The target is an XRE family transcriptional regulator from Campylobacterales.

Target sequence: MDTKAFKIKLIEAGLNNQEFAKLSGLNPKSITNWNQEGKFPPAWVEPFLDFYTKAKKYDNLIAAYPKLAQ

Starting antibody Fv, numbered sequentially along each chain: VH: QVQLQQSGPGLVKPSQTLSLTCAISGDSISFYFVFWNWIRQSPSRGLEWLGRILVAAGVFNDYALSVKSRITINPDTSKNQFSLQLNSVTPEDTAVYYCARMRMGGGMRIDIWGQGTLVTVSS VL: DIQMTQSPSSLSASVGDRVTITCRASQTINGELAWYQQKPGKAPKLLIYAADNLQSGVPSRFSGSGSGTDFTLTISSLQPEDFATYYCQQHYDGITFGQGTKVEIK

Co-folded model of the target and the binder:
């Protein structure tokens, strides 16, 4: 996944770099370096963001329609 | 209290497949904030990370280059377990094998280890 | 692969001594480093993560420091239960461990 694709997936997840650093346990500087010096996000980052985004959509749906959680 | 319980044979013949299982209690394998790892330890190589999986709606695998051609790590979500298969073993694969949990949030760390399984590869 | 080199390979110390172990990464790892303690016949035990965070339940005599490529584990006053082998581990690019530092009774 390139750095531009990472930024798009981060926006879709509703996260900024600092929030992603906290969730992933990475140092914020490591994430900043992906946008600089030709470094790319590790391969696990894309599936992690995809899983997080799906889980967040599910949580939002359950909050809107509580009967679905029963 | 999360526990990892390992099982599998301790003796494997050269050219065969090493196969181990890690049973998880007190946690779910399908939690996307956690990697499930296999790590081995030998006198000649020390601690060596072999690979990990991330499990949720799908499965992501991440394998060490040194074993990538021979390794498979699979989840069994119905049993809350994950497995190691290492193909075409040689005596150099003799080691104590550990399964391990790596947490993400707040700082990545391997906080829970299985008890270890000595696997000897010998004729 | 990122190589993790520990120094010293072994040391002898007395109860009450201040012990310092170093770990050097072959490239910058942005503090993405953990320290483990291992006793014979047992699995490693997490001590420190993210270079300087103490794991819950670990005594405060253990501390971590460092940045970039150079990291240090310090035991401020060595206790009898601290005689063990210590490993550093990075997760910045893949996962690799140091070769270990054995702390022995003098």
């Amino acid at each position: 996944m390139d750095t531009k694709a990472f930024k798009i997936k981060l926006i879709e997840a509703g996260l900024n770099n600092q929030e992603f650093a906290k969730l992933s346990g990475l140092n914020p500087k490591s994430i900043t370096n992906w946008n600089q010096e030709g470094k790319f996000p590790p391969a696990w980052v894309e599936p992690f963001l995809d899983f997080y985004t799906k889980a967040k959509k599910y949580d939002n749906l359950i909050a809107a329609y509580p009967k679905l959680a029963q | 209290q999360v526990q990892l319980q390992q099982s599998g044979p301790g003796l494997v013949k050269p050219s065969q497949t090493l196969s181990l299982t890690c049973a998880i209690s007190g946690d779910s394998i399908s939690f996307y904030f956690v990697f499930w790892n296999w790590i081995r330890q030998s006198p000649s190589r020390g601690l060596e990370w072999l690979g990990r999986i991330l499990v949720a709606a799908g499965v992501f695998n991440d394998y060490a280059l040194s074993v990538k051609s021979r390794i498979t790590i699979n989840p069994d979500t119905s049993k809350n377990q994950f497995s190691l298969q290492l193909n075409s073993v040689t005596p150099e694969d003799t080691a104590v094998y550990y399964c391990a949990r790596m947490r993400m949030g707040g700082g990545m760390r391997i906080d829970i280890w299985g008890q270890g399984t000595l696997v000897t590869v010998s004729s | 692969d990122i190589q993790m080199t520990q120094s010293p390979s072994s040391l002898s110390a007395s109860v009450g001594d201040r012990v310092t172990i170093t770990c050097r990464a072959s490239q910058t790892i942005n503090g993405e480093l953990a320290w483990y303690q291992q006793k014979p016949g047992k699995a490693p035990k997490l001590l420190i993560y993210a270079a300087d965070n103490l794991q819950s339940g670990v005594p405060s005599r253990f501390s971590g420091s460092g940045s970039g490529t150079d990291f240090t584990l310090t035991i401020s006053s060595l206790q009898p239960e601290d005689f063990a082998t210590y490993y550093c581990q990075q997760h910045y690019d893949g996962i690799t461990f140091g070769q270990g530092t054995k702390v022995e009774i003098k």

Every structure and every change in binding described here comes from computation, and none has been measured.

What happens when the starting antibody takes heavy-chain Phe60→Trp / light-chain His91→Ser?

Prediction: The design ranks far worse. Heavy-chain Phe60 originally rests against target Ala43, Trp44 and Pro47, while light-chain His91 only grazes target Gly25 and Leu26. The larger tryptophan may crowd that nonpolar patch, but the new complex cannot be modelled reliably, and neither substitution can be blamed alone. The starting antibody remains the current lead.

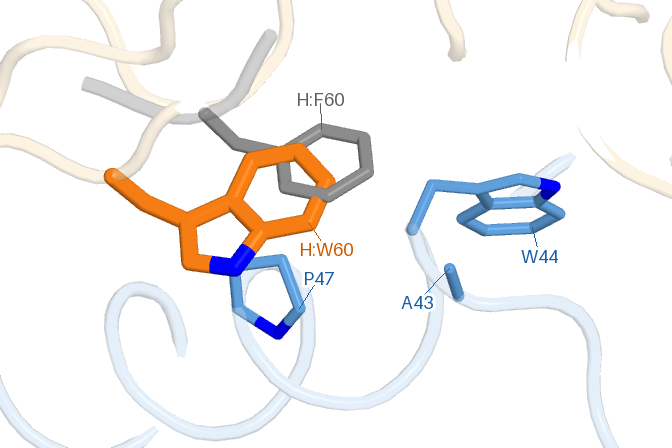
Heavy-chain Phe60→Trp, with the old side chain in gray, the new one in orange, and target Ala43, Trp44 and Pro47 in blue. Each close-up shows one of several predicted models, with close polar atoms joined by dashes; a bond that most other predictions lack is treated as absent in the text.

How does heavy-chain Phe35→Ile / heavy-chain Gly58→Ala / light-chain Tyr92→Ser fare?

Prediction: This is a far poorer predicted binder, with no dependable placement on the target. In the current lead, Phe35 meets target Trp44, Gly58 brushes target Phe51, and Tyr92 lies against target Ser30 while hydrogen-bonding to target Lys39. Removing two aromatic rings plausibly costs contact surface on both antibody chains.

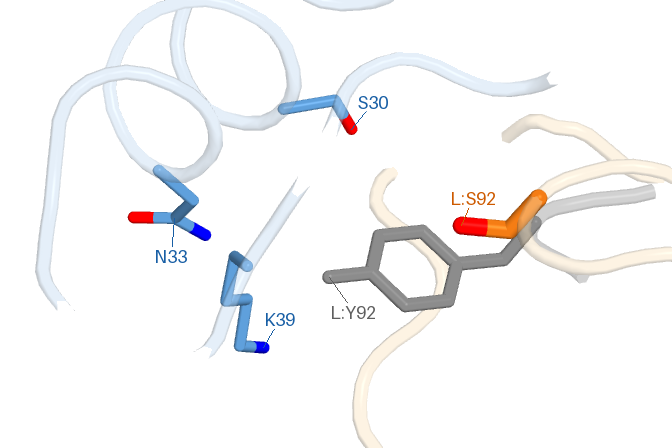
Light-chain Tyr92→Ser beside target Ser30, Asn33 and Lys39.

What should we expect from heavy-chain Leu54→Ile / Met104→Tyr?

Prediction: The pair is predicted to impair binding severely. Leu54 normally sits against target Phe48 and Phe51. Met104 contacts target Ser24 and Phe48, and its backbone hydrogen-bonds to that of target Gly25. Isoleucine branches closer to the backbone than leucine, and tyrosine is bulkier and stiffer than methionine, so either could spoil the fit, though no trustworthy structure shows how.

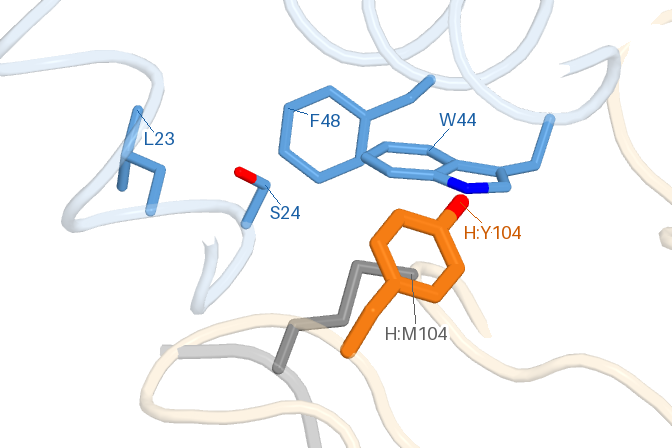
Heavy-chain Met104→Tyr among target Leu23, Ser24, Trp44 and Phe48.

What does heavy-chain Ala57→Ser do?

Prediction: It ranks better. In the second heavy-chain binding loop, alanine only skims target Phe51 and Lys54, whereas serine settles against Lys54. The added hydroxyl offers a little more reach and polarity, which may suit a lysine neighbor, although no hydrogen bond appears. Ser57 is carried forward, and this design becomes the current lead.

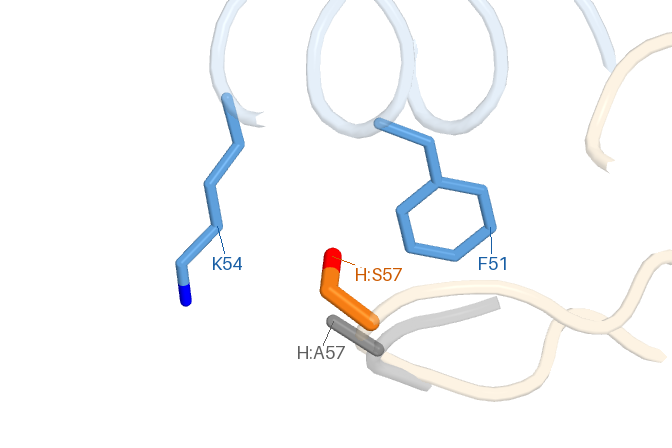
Heavy-chain Ala57→Ser next to target Phe51 and Lys54.

Where does heavy-chain Gly58→Asn / heavy-chain Gly107→Ile / light-chain Tyr92→Gln rank?

Prediction: It ranks far worse than the current lead. Gly58 and Gly107 make only glancing contact with target Phe51 and Gly25, respectively, and Tyr92 leans on target Ser30. Glycine permits loop shapes that other residues resist, so backbone strain is one possibility, but the new binding geometry is too uncertain to identify a cause.

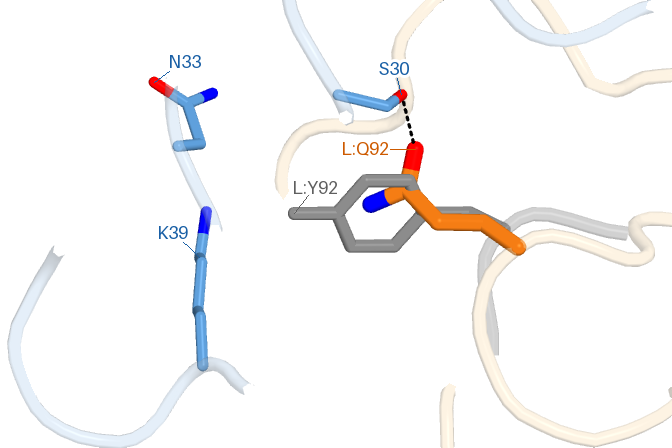
Light-chain Tyr92→Gln with target Ser30, Asn33 and Lys39.

What follows from heavy-chain Ser57→Lys / Phe60→Leu?

Prediction: These substitutions are predicted to destabilize the complex greatly, and no reliable arrangement emerges. Lysine puts a positive charge where serine touched target Lys54, inviting repulsion. Leucine removes the ring that covered target Ala43, Trp44 and Pro47. Either effect could account for the result.

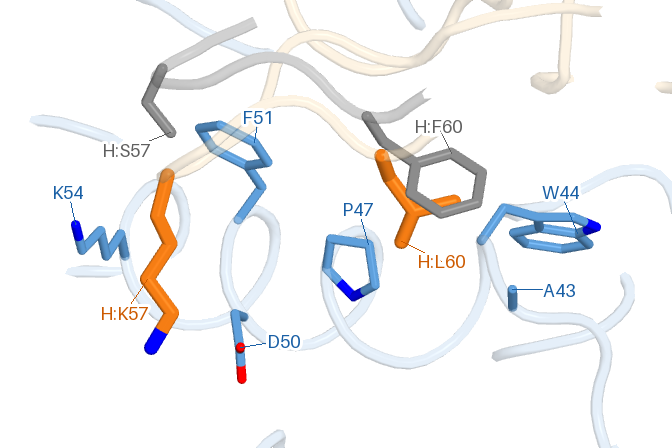
Heavy-chain Ser57→Lys / Phe60→Leu near target Ala43, Trp44, Pro47 and Lys54.

How does the complex respond to light-chain Asn30→Ile / Glu32→Leu?

Prediction: The design is a much poorer predicted binder. In the current lead, both residues hydrogen-bond with target Asn27 and Ser30, while Asn30 also touches target Lys29 and Glu32 touches target Leu26. Hydrocarbon side chains cannot form hydrogen bonds, so this polar network probably suffers, although the altered antibody cannot be positioned with confidence.

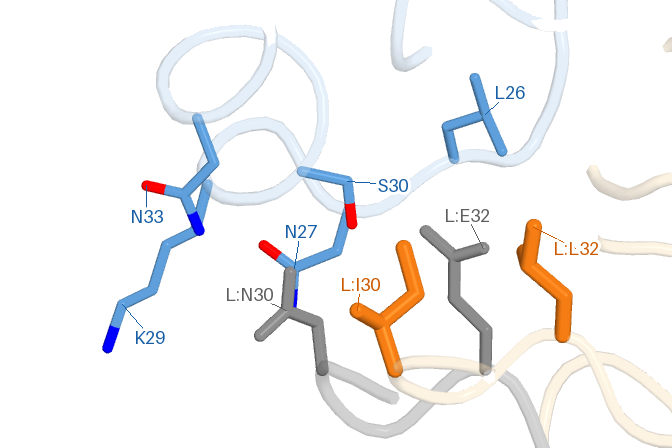
Light-chain Asn30→Ile / Glu32→Leu facing target Leu26, Asn27, Lys29, Ser30 and Asn33.

What about heavy-chain Phe33→Ile / Gly107→Thr?

Prediction: This design ranks worse. Phe33 spans target Leu23, Phe48 and Tyr52, but isoleucine reaches only Phe48. Threonine, like the glycine before it, scarcely meets target Gly25. Nearby, heavy-chain Met104 gains contact with target Trp44, and heavy-chain Met108 loses target Ser24. Reduced coverage at position 33 is a likely cause, though it is not tested separately.

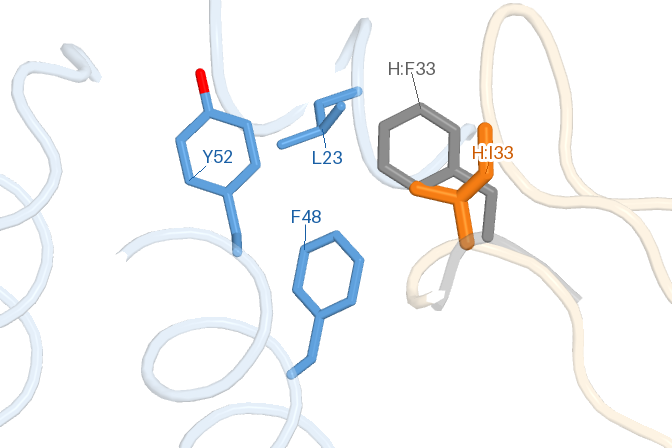
Heavy-chain Phe33→Ile with target Leu23, Phe48 and Tyr52.

Which way does heavy-chain Gly58→Ala / light-chain Tyr92→Gly move the ranking?

Prediction: The combination is predicted to impair binding. Alanine makes fuller contact with target Phe51, and heavy-chain Met104 picks up target Trp44 and a backbone hydrogen bond to target Gly25. Position 92, however, gives up target Ser30 and keeps no lasting contact. That loss, or the extra flexibility of glycine, may outweigh the gains.

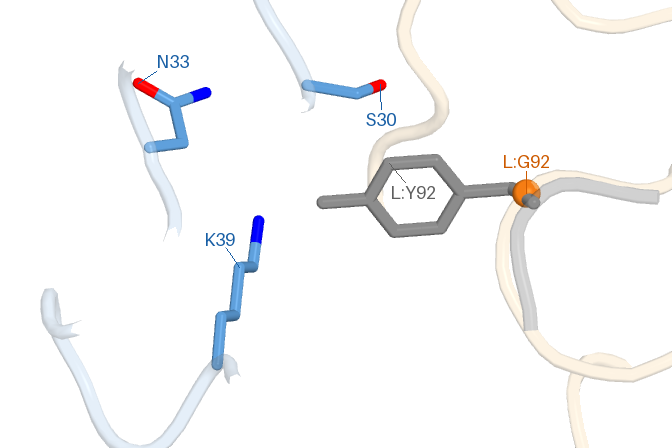
Light-chain Tyr92→Gly near target Ser30, Asn33 and Lys39.

What comes of heavy-chain Tyr32→Ile / light-chain Tyr92→Leu?

Prediction: The result is a better predicted binder. Tyr32 lay against target Tyr52 and Ala55, whereas isoleucine nestles among target Phe48, Phe51 and Tyr52, an aromatic cluster suited to a nonpolar side chain. Leu92 only brushes target Ser30 and Pro42, loosening the contact tyrosine had with Ser30.

Elsewhere, heavy-chain Gly106 loses its backbone hydrogen bond to target Lys22, heavy-chain Met108 no longer rests on target Gly25, and light-chain Asn30 no longer presses against target Asn27. The fit of Ile32 may compensate, but the credit belongs to the pair. Both substitutions enter the current lead.

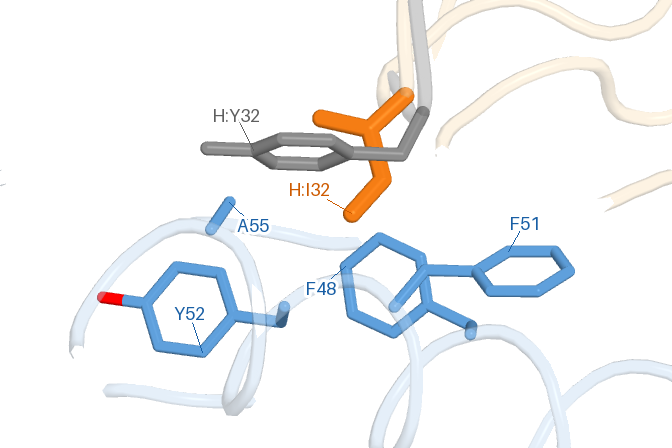
Heavy-chain Tyr32→Ile among target Phe48, Phe51, Tyr52 and Ala55.

How does heavy-chain Ser57→Val / light-chain Asn30→Thr compare?

Prediction: It ranks about the same. Valine keeps target Lys54 and adds target Phe51. Threonine preserves contact with target Lys29 and the hydrogen bond to target Ser30, but drops those to target Asn27 and Asn33. The backbone bond from heavy-chain Gly105 to target Leu23 also disappears. Gains and losses seem to cancel, and the current lead stays.

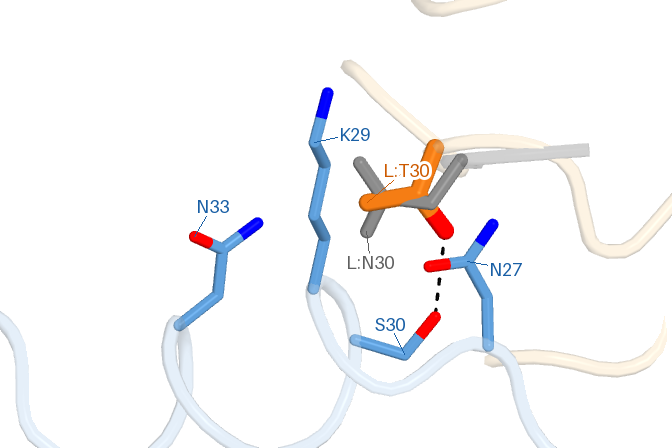
Light-chain Asn30→Thr beside target Asn27, Lys29, Ser30 and Asn33.

What is the effect of heavy-chain Ile32→Ser / Phe60→Trp / Met104→Trp?

Prediction: The set is predicted to impair binding greatly, leaving the bound structure unresolved. Serine withdraws nonpolar surface from target Phe48, Phe51 and Tyr52. Tryptophans add bulk where Phe60 met target Ala43, Trp44 and Pro47, and where Met104 met target Ser24, Trp44 and Phe48. A gap in one place and crowding in others could both contribute.

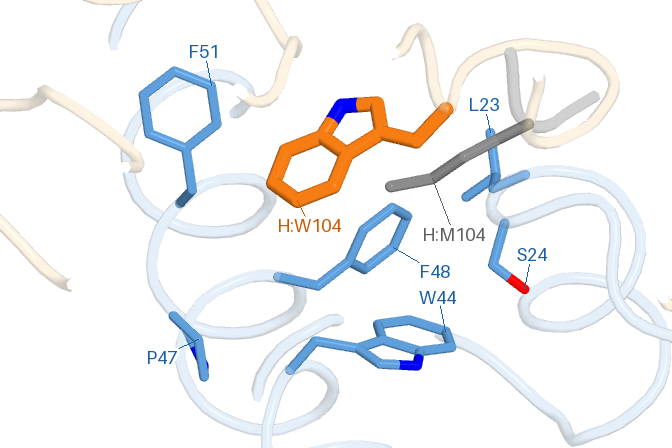
Heavy-chain Met104→Trp with target Leu23, Ser24, Trp44, Pro47, Phe48 and Phe51.

Where does heavy-chain Phe33→Leu / heavy-chain Phe60→Ser / light-chain Ile29→Thr land?

Prediction: It ranks far worse. Leu33 retains target Leu23 and Phe48 but loses Tyr52. Ser60 touches target Pro47 and Phe51, giving up Ala43 and Trp44. Position 29 hardly reaches target Ser30 before or after, so the two missing rings are the likelier explanation.

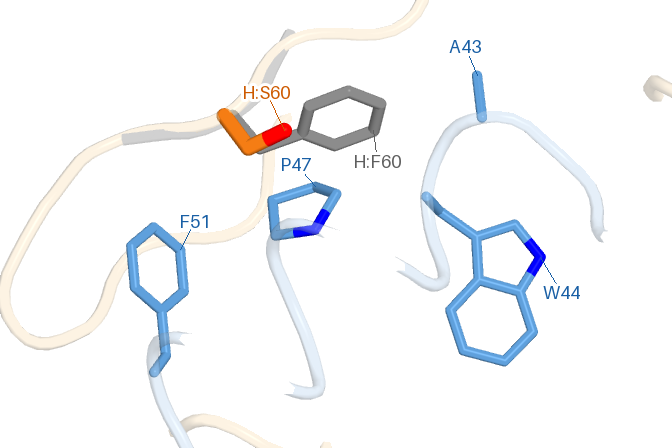
Heavy-chain Phe60→Ser near target Ala43, Trp44, Pro47 and Phe51.

What happens with heavy-chain Ala56→Trp / Phe60→Val / Gly105→Thr?

Prediction: Together they are predicted to destabilize the complex sharply. Trp56 keeps target Phe51 and adds Ala55, while Val60 keeps target Trp44 and Pro47 but exchanges Ala43 for Phe51. Thr105 merely grazes target Lys22 and Leu23, without glycine's backbone hydrogen bond to Leu23. Heavy-chain Ser57 also loses target Lys54, although light-chain Glu32 gains contact with target Asn27. The new contacts may be poor compensation for a broad ring and a hydrogen bond.

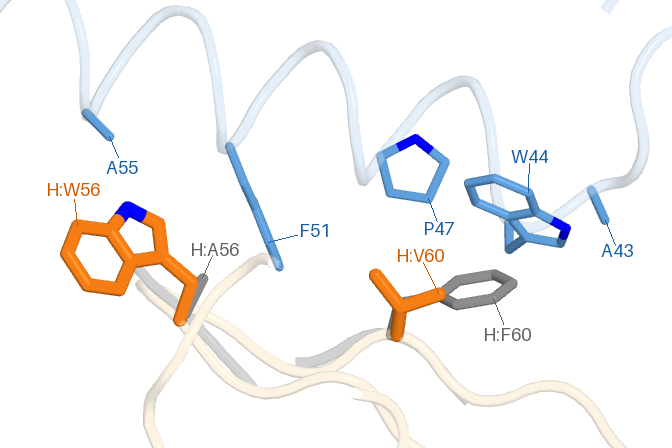
Heavy-chain Ala56→Trp / Phe60→Val beside target Ala43, Trp44, Pro47, Phe51 and Ala55.

What should we expect of heavy-chain Ile32→Leu / heavy-chain Gly58→Asp / light-chain Thr28→Leu?

Prediction: Predicted binding is essentially unchanged. Leu32 meets the same target residues as isoleucine, Phe48, Phe51 and Tyr52, suggesting that either shape fits. Asp58 engages target Phe51 more fully than glycine did, heavy-chain Gly105 loses its backbone bond to target Leu23, and position 28 has no consistent target contact either way. None of these substitutions is kept.

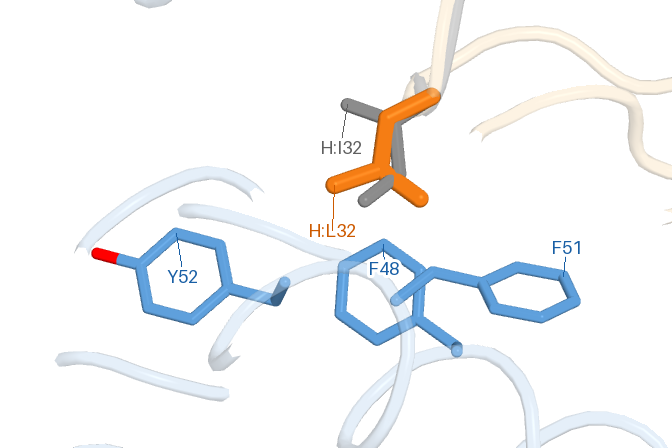
Heavy-chain Ile32→Leu with target Phe48, Phe51 and Tyr52.

What does heavy-chain Phe35→Tyr do?

Prediction: It makes a far poorer predicted binder. Phe35 lies against target Trp44, and tyrosine adds just a hydroxyl to the ring. That group may lack room, or be buried without a hydrogen-bonding partner. No credible model of the new complex distinguishes these ideas, but here the loss belongs to a single substitution.

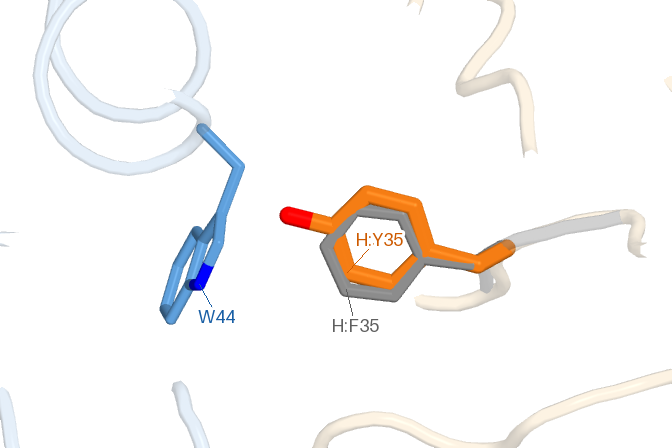
Heavy-chain Phe35→Tyr laid onto the earlier design's pose, beside target Trp44.

How does heavy-chain Ala56→Gly / Gly105→Ile / Met108→Gln fare?

Prediction: The combination is predicted to improve binding. Met108 rested against target Ser24, Leu26 and Trp44. Glutamine instead hydrogen-bonds to the backbone of target Ser24 and lies along target Gly25, with which it also forms a backbone-to-backbone bond. An amide seems well suited to this stretch of accessible main chain.

Ile105 trades glycine's backbone bond to target Leu23 for nonpolar contact with the same residue. Gly56 retains only a faint touch on target Phe51, and heavy-chain Ile32 loses target Phe48. The contributions cannot be separated, and all three substitutions join the current lead.

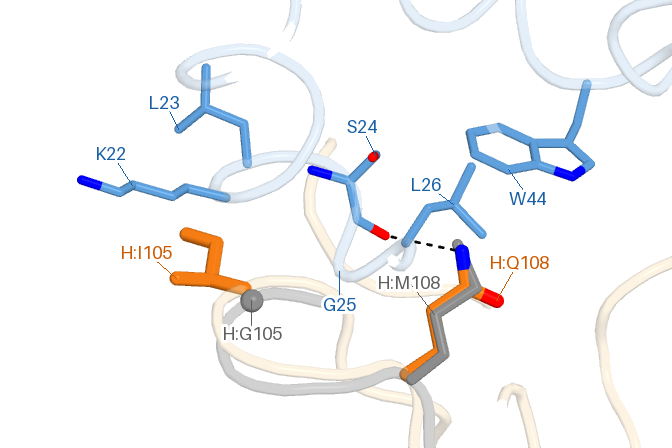
Heavy-chain Gly105→Ile / Met108→Gln with target Lys22, Leu23, Ser24, Gly25, Leu26 and Trp44.

What follows from heavy-chain Arg52→Ile / Ser57→Leu?

Prediction: The design ranks worse, and the current lead stands. Arg52 just reached target Trp44, whereas isoleucine makes no persistent contact. Leu57 sits against target Lys54, as serine did. These small contact changes do not explain the decline.

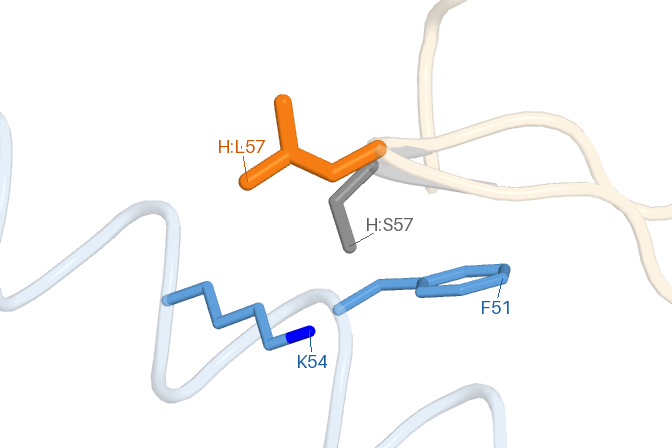
Heavy-chain Ser57→Leu next to target Phe51 and Lys54.

Which design is best overall? It carries heavy-chain Tyr32→Ile / Ala56→Gly / Ala57→Ser / Gly105→Ile / Met108→Gln together with light-chain Tyr92→Leu. It ranks far better than the starting antibody, and its interface is modelled with confidence.

Final sequence: VH: QVQLQQSGPGLVKPSQTLSLTCAISGDSISFIFVFWNWIRQSPSRGLEWLGRILVGSGVFNDYALSVKSRITINPDTSKNQFSLQLNSVTPEDTAVYYCARMRMIGGQRIDIWGQGTLVTVSS VL: DIQMTQSPSSLSASVGDRVTITCRASQTINGELAWYQQKPGKAPKLLIYAADNLQSGVPSRFSGSGSGTDFTLTISSLQPEDFATYYCQQHLDGITFGQGTKVEIK

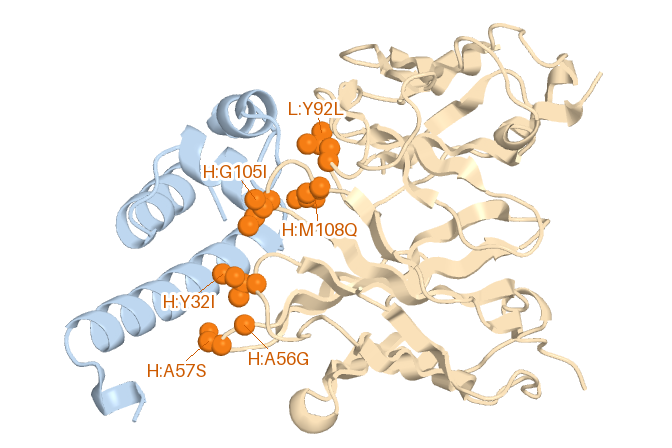
The whole final complex, with the target in pale blue, the antibody in pale orange, and side chains that differ from the start as orange spheres.

What, then, does this target want from a binder? The predictions favor closely fitted nonpolar side chains over its helices: heavy-chain Phe33 on target Leu23, Phe48 and Tyr52, heavy-chain Phe35 and Phe60 around target Trp44, and heavy-chain Leu54 and Met104 against target Phe48. Isoleucine or leucine suits heavy-chain position 32, by target Phe51 and Tyr52, and serine is favored over alanine at heavy-chain position 57, by target Lys54.

From target Lys22 to Asn33, the predictions mostly favor hydrogen-bonding partners. Heavy-chain Met104, Gly106 and Gln108 bond to the target backbone, with heavy-chain Ile105 adding nonpolar contact at target Leu23. Light-chain Asn30 and Glu32 supply polar contacts around target Asn27 and Ser30.

The clearest thing to avoid is tyrosine at heavy-chain position 35. The predictions also disfavor replacing heavy-chain Phe33 or Phe60, putting a large aromatic at heavy-chain position 104, and making light-chain positions 30 and 32 both nonpolar, although those lessons come from designs with several substitutions at once.